The target is a bacterial bifunctional 4-hydroxy-2-oxoglutarate aldolase/2-dehydro-3-deoxy-phosphogluconate aldolase, with this sequence: MDKKTVIKAIEENKIVVILRGLDKDQLFNTVSAIRKGGIKCCEVTYDARGIISDEETASNIRMLVDSFPDMHVGAGTVLTEKQVELTAYAGGEFIISPDVNPAIIKKTVAMNLVSMPGALTPSECTLAHRSGADFIKLFPNSEMKPTYLKAISAPLSHLKFIAVGGVNENNVVDYLNAGAVGIGVGSAITDKKLIESGDYATLTALAKKYTDAIKSCK

We start from this 87-residue minibinder: MDLKLYTNRKLTEGELKKVEEILKREYRKQTGKELNIDLEELKSNQTENPEEISDDVIVVKFKDSSGKNFRLKLNKDFEVIRFVELR

Modelled complex:
Amino acid sequence: MDKKTVIKAIEENKIVVILRGLDKDQLFNTVSAIRKGGIKCCEVTYDARGIISDEETASNIRMLVDSFPDMHVGAGTVLTEKQVELTAYAGGEFIISPDVNPAIIKKTVAMNLVSMPGALTPSECTLAHRSGADFIKLFPNSEMKPTYLKAISAPLSHLKFIAVGGVNENNVVDYLNAGAVGIGVGSAITDKKLIESGDYATLTALAKKYTDAIKSCK
Amino acid sequence: MDLKLYTNRKLTEGELKKVEEILKREYRKQTGKELNIDLEELKSNQTENPEEISDDVIVVKFKDSSGKNFRLKLNKDFEVIRFVELR
Repeated sequence: MDKKTVIKAIEENKIVVILRGLDKDQLFNTVSAIRKGGIKCCEVTYDARGIISDEETASNIRMLVDSFPDMHVGAGTVLTEKQVELTAYAGGEFIISPDVNPAIIKKTVAMNLVSMPGALTPSECTLAHRSGADFIKLFPNSEMKPTYLKAISAPLSHLKFIAVGGVNENNVVDYLNAGAVGIGVGSAITDKKLIESGDYATLTALAKKYTDAIKSCK
Repeated sequence: MDLKLYTNRKLTEGELKKVEEILKREYRKQTGKELNIDLEELKSNQTENPEEISDDVIVVKFKDSSGKNFRLKLNKDFEVIRFVELR
């Protein structure tokens, strides 16, 4: 199955940076900066409000795929089968959703993309897994402690958890030690003030804090 | 055929043969058609750019005879990461 190498890459890099609400120039500069900091995986979020069209988001994914061939680019906030198709044809490698929707998971698998639906409870996690999910995005993790991840993963040890929500440079190792195979980080890295001021050198240094912390974790 | 091979380093002739075989296999699997390419076409269209691409991946982009755009991405061990028609 072609997606095995993408799954391995996610597991090896252990971090996906979430790119929400950025225009095309901000996306290019932000990905360039985090790439210099050692980030290899990022997700571009679709706009559930519809202010930015699905086609514009797919165009942004295509731009990143073309500009940064060594990045593993996926899509987030994927709520429709059309968004899965658009992502696939833009060259995206994985699909992240906030919820468990078996139709979206099955479409993702049918298009040979890595599936990472958001789930919080054992029932949601097992439904996602039965539907074909490759990873479970444990979300919204900000409402939980790392001990929740440890507790839920004990009876569900066959599931691969990506902890998302409330993760920052100070707690990323805690989630990996609790058994997460990776983490998702949004605003803690994609700092709006840094991006708006054009301070991408500081953004690179911030990204490097995460990749260094991950390297220290065995 | 409008083909480009993006690498961090110059590939050996043996490595180029691996890329050729993989590209033909993946194209046939997805389209049912044979891709008319030879080793010299890959060799002459190799672009080394260590600032744009790390040593972790190898990328081939091409347009087939029907005008469709394709992208093959391999890891450093020549395992397929993704082969896709870009639209």

Every structure and outcome that follows is a computed prediction, and none has been checked by experiment.

Our first step substitutes K to H at position 73, on the binder's fourth strand. The predicted loss is large. The lysine hydrogen-bonds to the backbone of target P69 and M71 and forms a salt bridge with target E93, whereas the histidine variant cannot be placed reliably. Shorter and mostly uncharged, histidine probably cannot do the same job. The starting design remains our reference, the best so far.

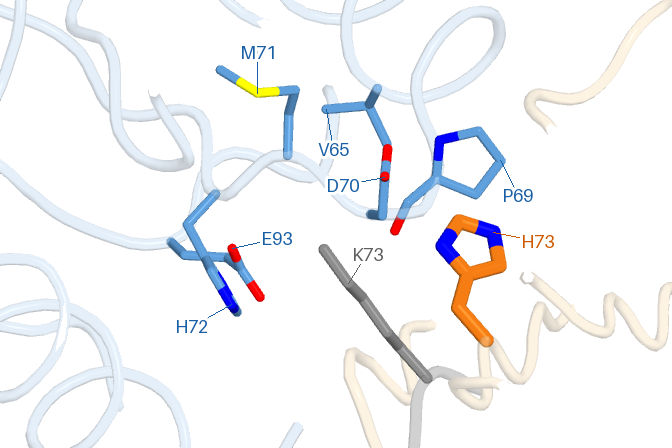
K to H at position 73 near target P69, M71 and E93, with the old side chain gray, the new one orange and target residues blue. Dashes in these pictures mark polar contacts in a single prediction; the text counts only contacts that most of the models share.

Next come S to N at position 54 and R to V at position 87. Together they are predicted to be strongly deleterious, leaving no dependable binding mode. In the reference, binder S54 hydrogen-bonds to target D70, while binder R87 lies against target Y89 and pairs with its backbone. Either loop substitution could be responsible.

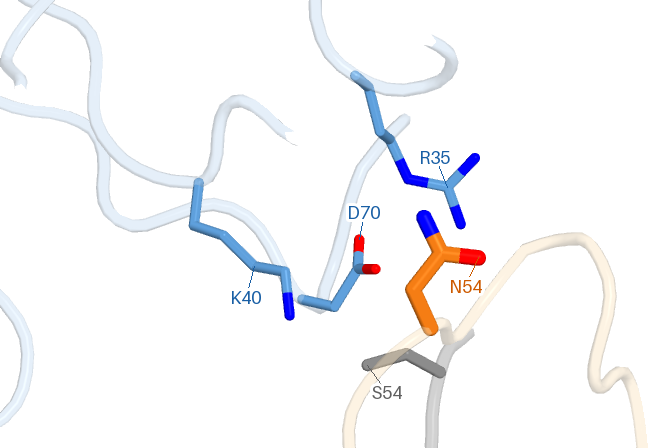
S to N at position 54, with target R35, K40 and D70.

Now take E to I at position 51, in a binder loop. This is predicted to be beneficial. Both side chains only graze target R35. Elsewhere, binder D56 loses its salt bridge to target K40, and binder E79 its contact with target T5, so the contacts do not explain the gain. We carry I51 forward in a new reference.

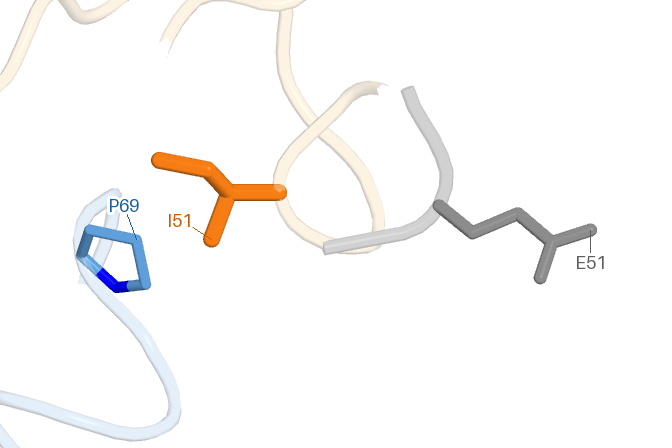
E to I at position 51, with target P69 and the old binder overlaid on the new pose.

We turn to L to M at position 86, in the binder's terminal loop. The modelled interface improves. Leucine rests against target R62 alone; methionine keeps that contact and also reaches target A90 and G91. Its longer, unbranched side chain plausibly follows this surface more closely. M86 joins I51 in the reference.

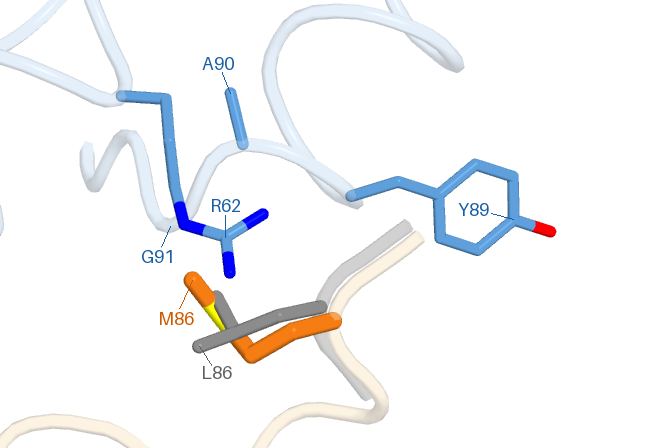
L to M at position 86, beside target R62, Y89, A90 and G91.

Next door, on the fifth strand, we try E to L at position 85. The design ranks far lower. Either residue only brushes target Y89, although binder R82 loses its packing against target L113. That hints at an indirect effect, but hardly accounts for so large a drop.

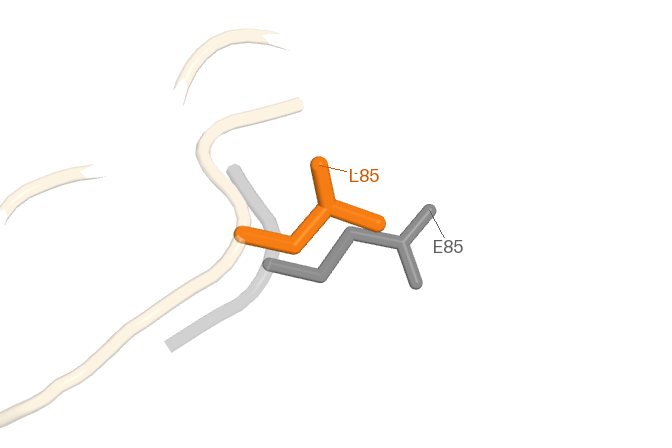
E to L at position 85, with no target residue near enough to show.

What about I to P at position 51? It is predicted to be neutral. In the current reference, the isoleucine leans on target F28, while proline makes no lasting contact with the target. That packing therefore seems to contribute little. The reference keeps I51.

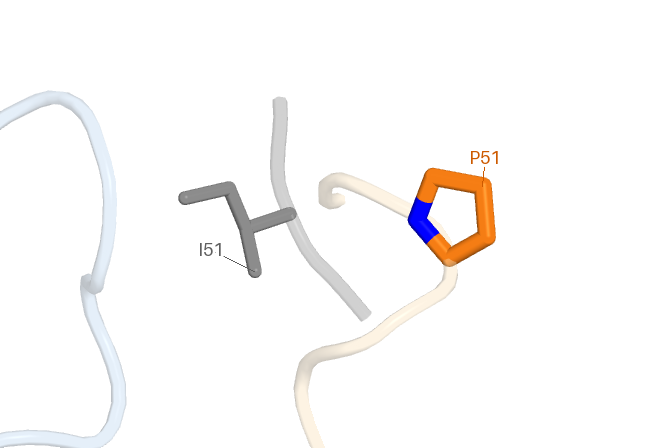
I to P at position 51, with the old binder overlaid on the new pose.

The following step pairs V to I at position 84 with E to I at position 85. The result is a large predicted loss, with no trustworthy placement on the target. The original strand residues make only glancing contact, binder V84 with target A88 and G91, and binder E85 with target Y89. We cannot separate the substitutions, though a hydrophobic replacement for E85 again accompanies a steep fall.

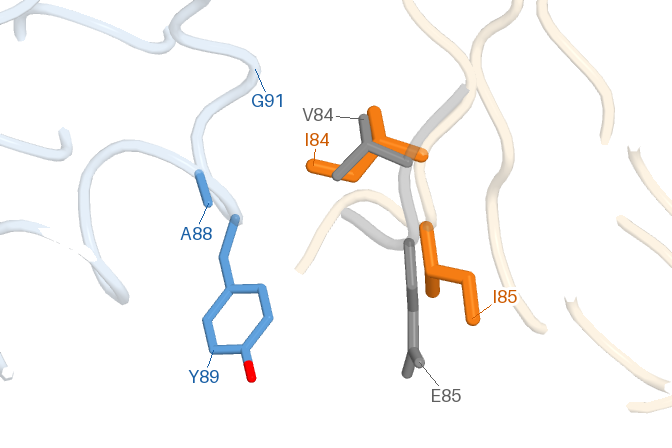
V to I at position 84 and E to I at position 85, with target A88, Y89 and G91.

On the fourth strand, we substitute R to L at position 71. The ranking hardly moves. Arginine packs against target V65 and hydrogen-bonds to its backbone; leucine scarcely reaches it. Meanwhile, binder V59 gains contact with target P69, and binder R82 leaves target L113. Gains and losses may balance, and the reference retains R71.

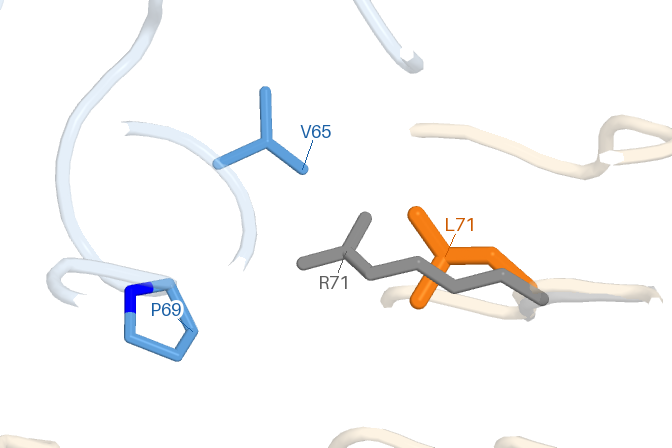
R to L at position 71, near target V65 and P69.

Consider now I to V at position 53. Predicted binding is essentially unchanged. Both residues pack from this binder loop against target P69, so the smaller hydrophobic side chain appears sufficient. With nothing gained, I53 stays.

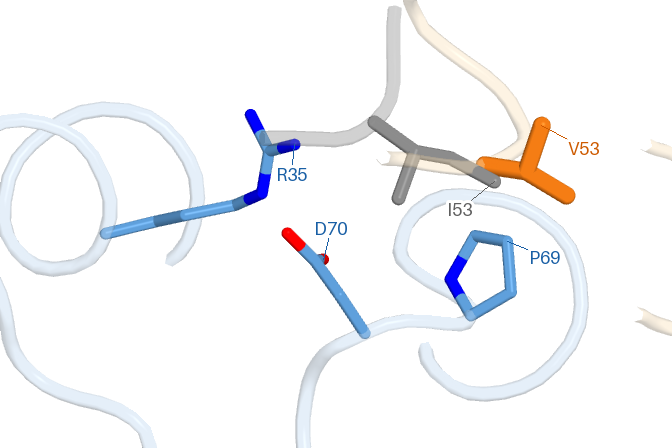
I to V at position 53, with target R35, P69 and D70.

In the same loop, we try I to L at position 51. The design ranks about level with the reference. Isoleucine contacts target F28, whereas leucine settles against target P69. Trading one nonpolar partner for another apparently matters little here, and we keep the isoleucine.

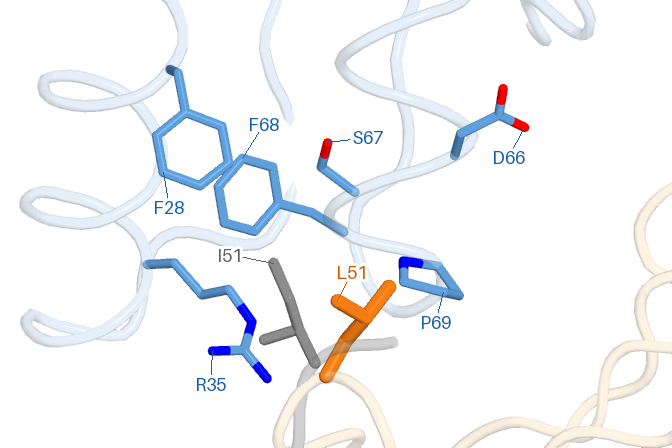
I to L at position 51, with target residues including F28, R35 and P69.

On the fifth strand comes I to L at position 81. This is predicted to diminish binding. Isoleucine sits against target T5 and H72; leucine keeps both and adds target V6. Touching more of the target need not help. Perhaps isoleucine, which branches close to the backbone and generally favors strands, supports the local shape better.

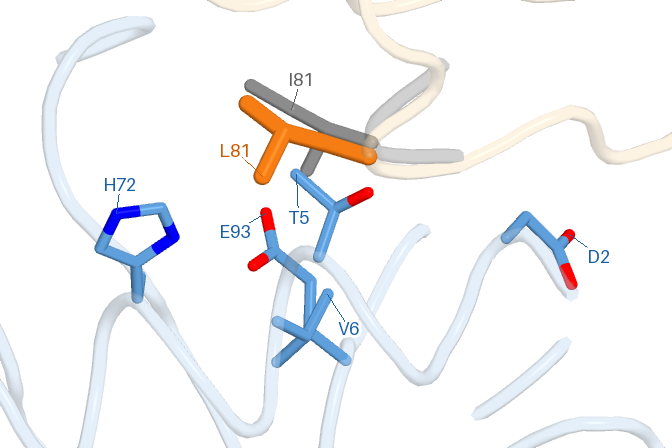
I to L at position 81, beside target T5, V6 and H72.

Our next substitution is R to Q at position 71. The modelled interface deteriorates sharply. Glutamine gives up the hydrogen bond to the backbone of target V65 and only skims that residue and target D66. Binder V59, K61 and N75 gain contacts, but binder R82 leaves target L113, and binder R87 loses a hydrogen bond to target Y89. Since leucine also gives up the V65 bond and is tolerated, the wider rearrangement is a likelier cause.

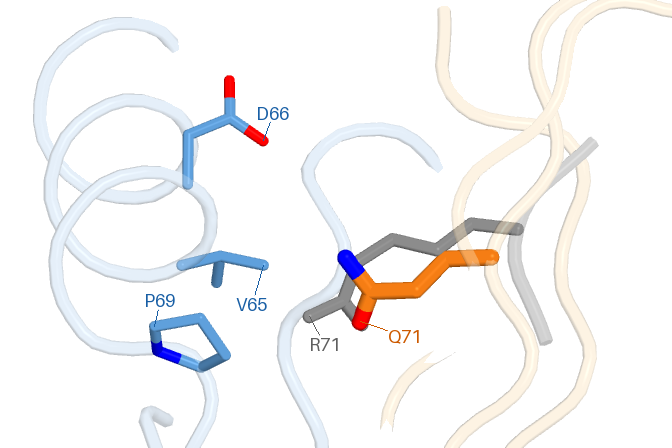
R to Q at position 71, near target V65, D66 and P69.

Now we combine E to R at position 52 with R to A at position 82. The pair is predicted to be highly deleterious, and no credible complex emerges. In the reference, the backbone of binder E52 hydrogen-bonds to target R35. Binder R82, on the fifth strand, bonds to the backbone of target G92 and N112 and lies along target E93 and L113. Alanine cannot supply those interactions, and an arginine near target R35 might be repelled, but this step isolates neither effect.

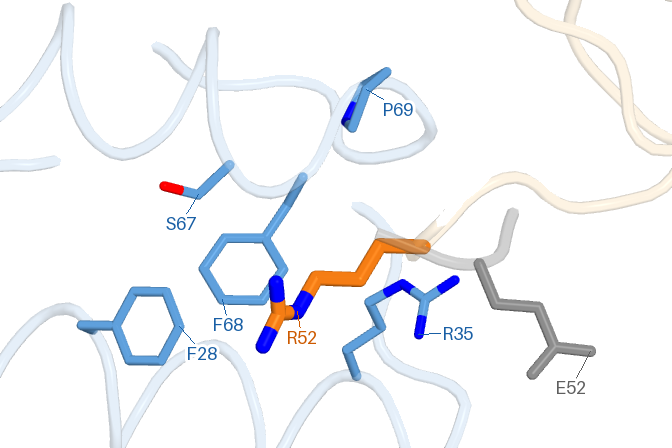
E to R at position 52, with target F28, R35 and P69.

Then come S to Y at position 54 and D to Q at position 55. Together they are predicted to boost binding. The serine's hydrogen bonds to target D70 give way to tyrosine packing against target P69. The aspartate's salt bridge to target K40 disappears, and glutamine finds no consistent partner. Aromatic rings often sit well against proline, which may outweigh the lost polar contacts, but the credit belongs to the pair. Both loop substitutions enter the reference.

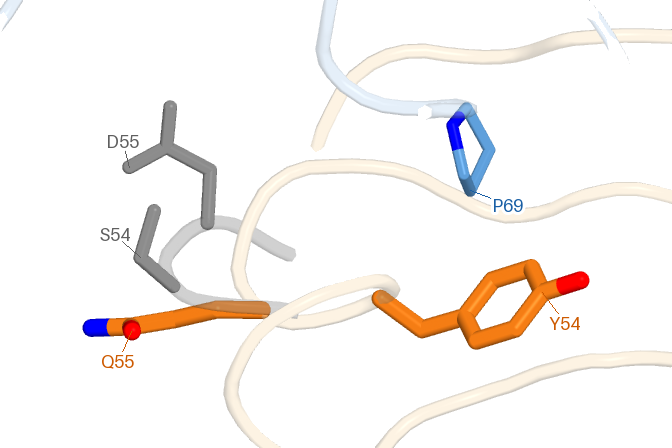
S to Y at position 54 and D to Q at position 55, with target P69 and the old binder overlaid on the new pose.

From here we try K to I at position 73. The variant ranks far lower, and its position on the target becomes uncertain. Isoleucine can neither hydrogen-bond through its side chain to target P69 and M71 nor pair with target E93. Taken with the histidine result, this suggests that the site needs lysine's reach and charged tip.

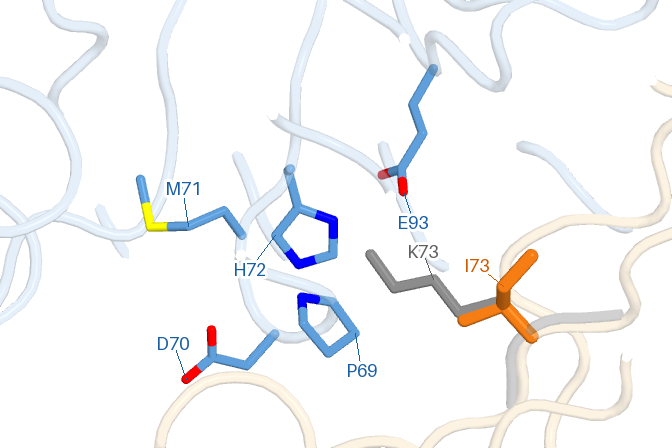
K to I at position 73, overlaid on the earlier pose, with target P69, M71 and E93.

Take M to Y at position 86. Here we get a predicted loss. Tyrosine retains methionine's partners, adds packing against target V65 and D66, and hydrogen-bonds to target R62 and D66. Neighboring binder R87 gains a backbone hydrogen bond to target R62 but loses a hydrogen bond to target Y89. The bulky ring may shift the binder's tail unfavorably, although the contacts do not settle the matter.

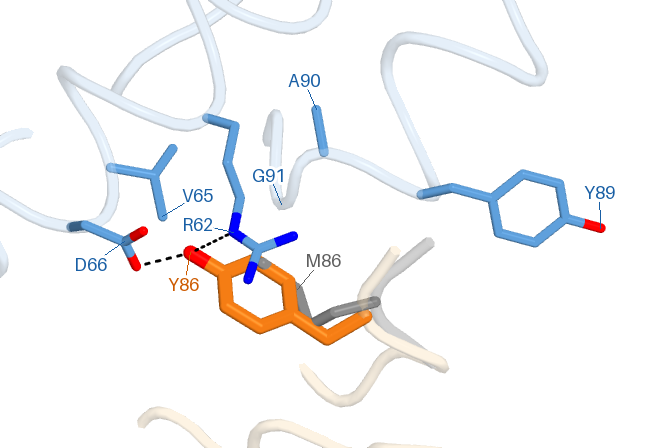
M to Y at position 86, among target R62, V65, D66 and Y89.

We next pair I to E at position 51 with M to L at position 86, restoring both starting residues. The combination is predicted to be neutral. Neither residue at binder position 51 now holds a target contact, and leucine keeps target R62 while losing A90 and G91. The earlier gains may thus depend on the surrounding sequence, or these reversals may offset each other. The reference keeps I51 and M86.

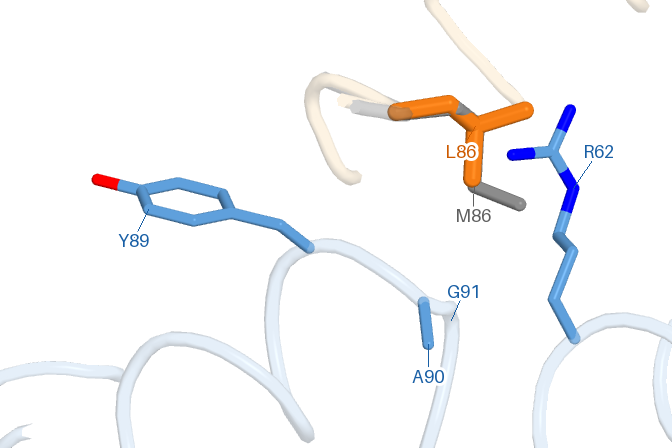
M to L at position 86, beside target R62, Y89, A90 and G91.

Now consider R to N at position 82. It is predicted to diminish binding greatly. In this reference, arginine hydrogen-bonds to the backbone of target G92 and M111 and packs against target E93 and L113. Asparagine bonds only to the backbone of target G91, probably because it is too short to span the same patch.

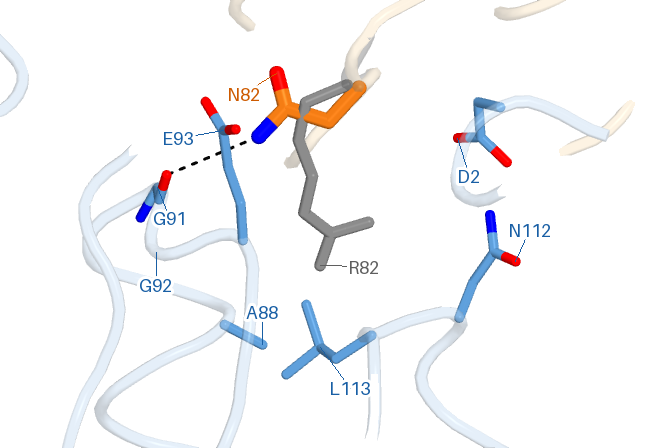
R to N at position 82, with target G91, G92, E93 and L113.

The best design overall therefore carries E to I at position 51, S to Y at position 54, D to Q at position 55 and L to M at position 86. It ranks far higher than the start, and its interface is predicted with confidence.

Here is its sequence: MDLKLYTNRKLTEGELKKVEEILKREYRKQTGKELNIDLEELKSNQTENPIEIYQDVIVVKFKDSSGKNFRLKLNKDFEVIRFVEMR

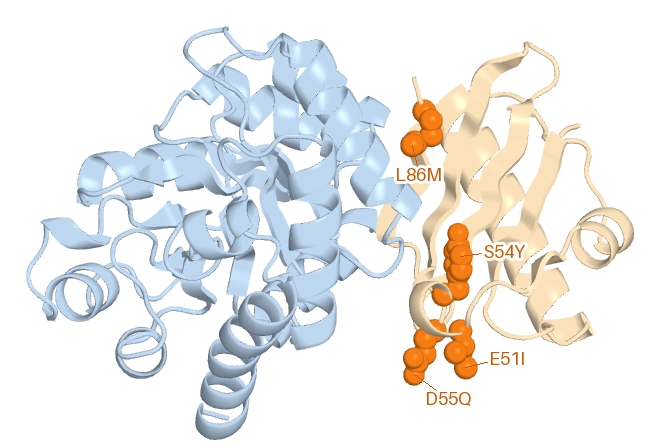
The final complex, with the target pale blue, the binder pale orange and side chains that differ from the start as orange spheres.

So what does this target want? Above all, the predictions favor long, positively charged side chains that reach the backbone of its loops: binder K73 at target P69 and M71, and binder R82 around target G92, with both also meeting target E93. They favor isoleucine over leucine at binder position 81, against target H72, and a flexible nonpolar residue at 86, against target R62, where methionine's edge over leucine may depend on context. The best model also keeps binder K61 paired with target D66 and binder R87 against target Y89, though neither is varied alone.

Around target P69, the predictions favor binder Y54 together with Q55, and accept isoleucine or valine at 53. Binder position 51 tolerates several residues, and 71 takes arginine or leucine. They argue against replacing binder K73 or R82, against glutamine at 71 or tyrosine at 86, and against a hydrophobic residue in place of binder E85, even though it hardly meets the target.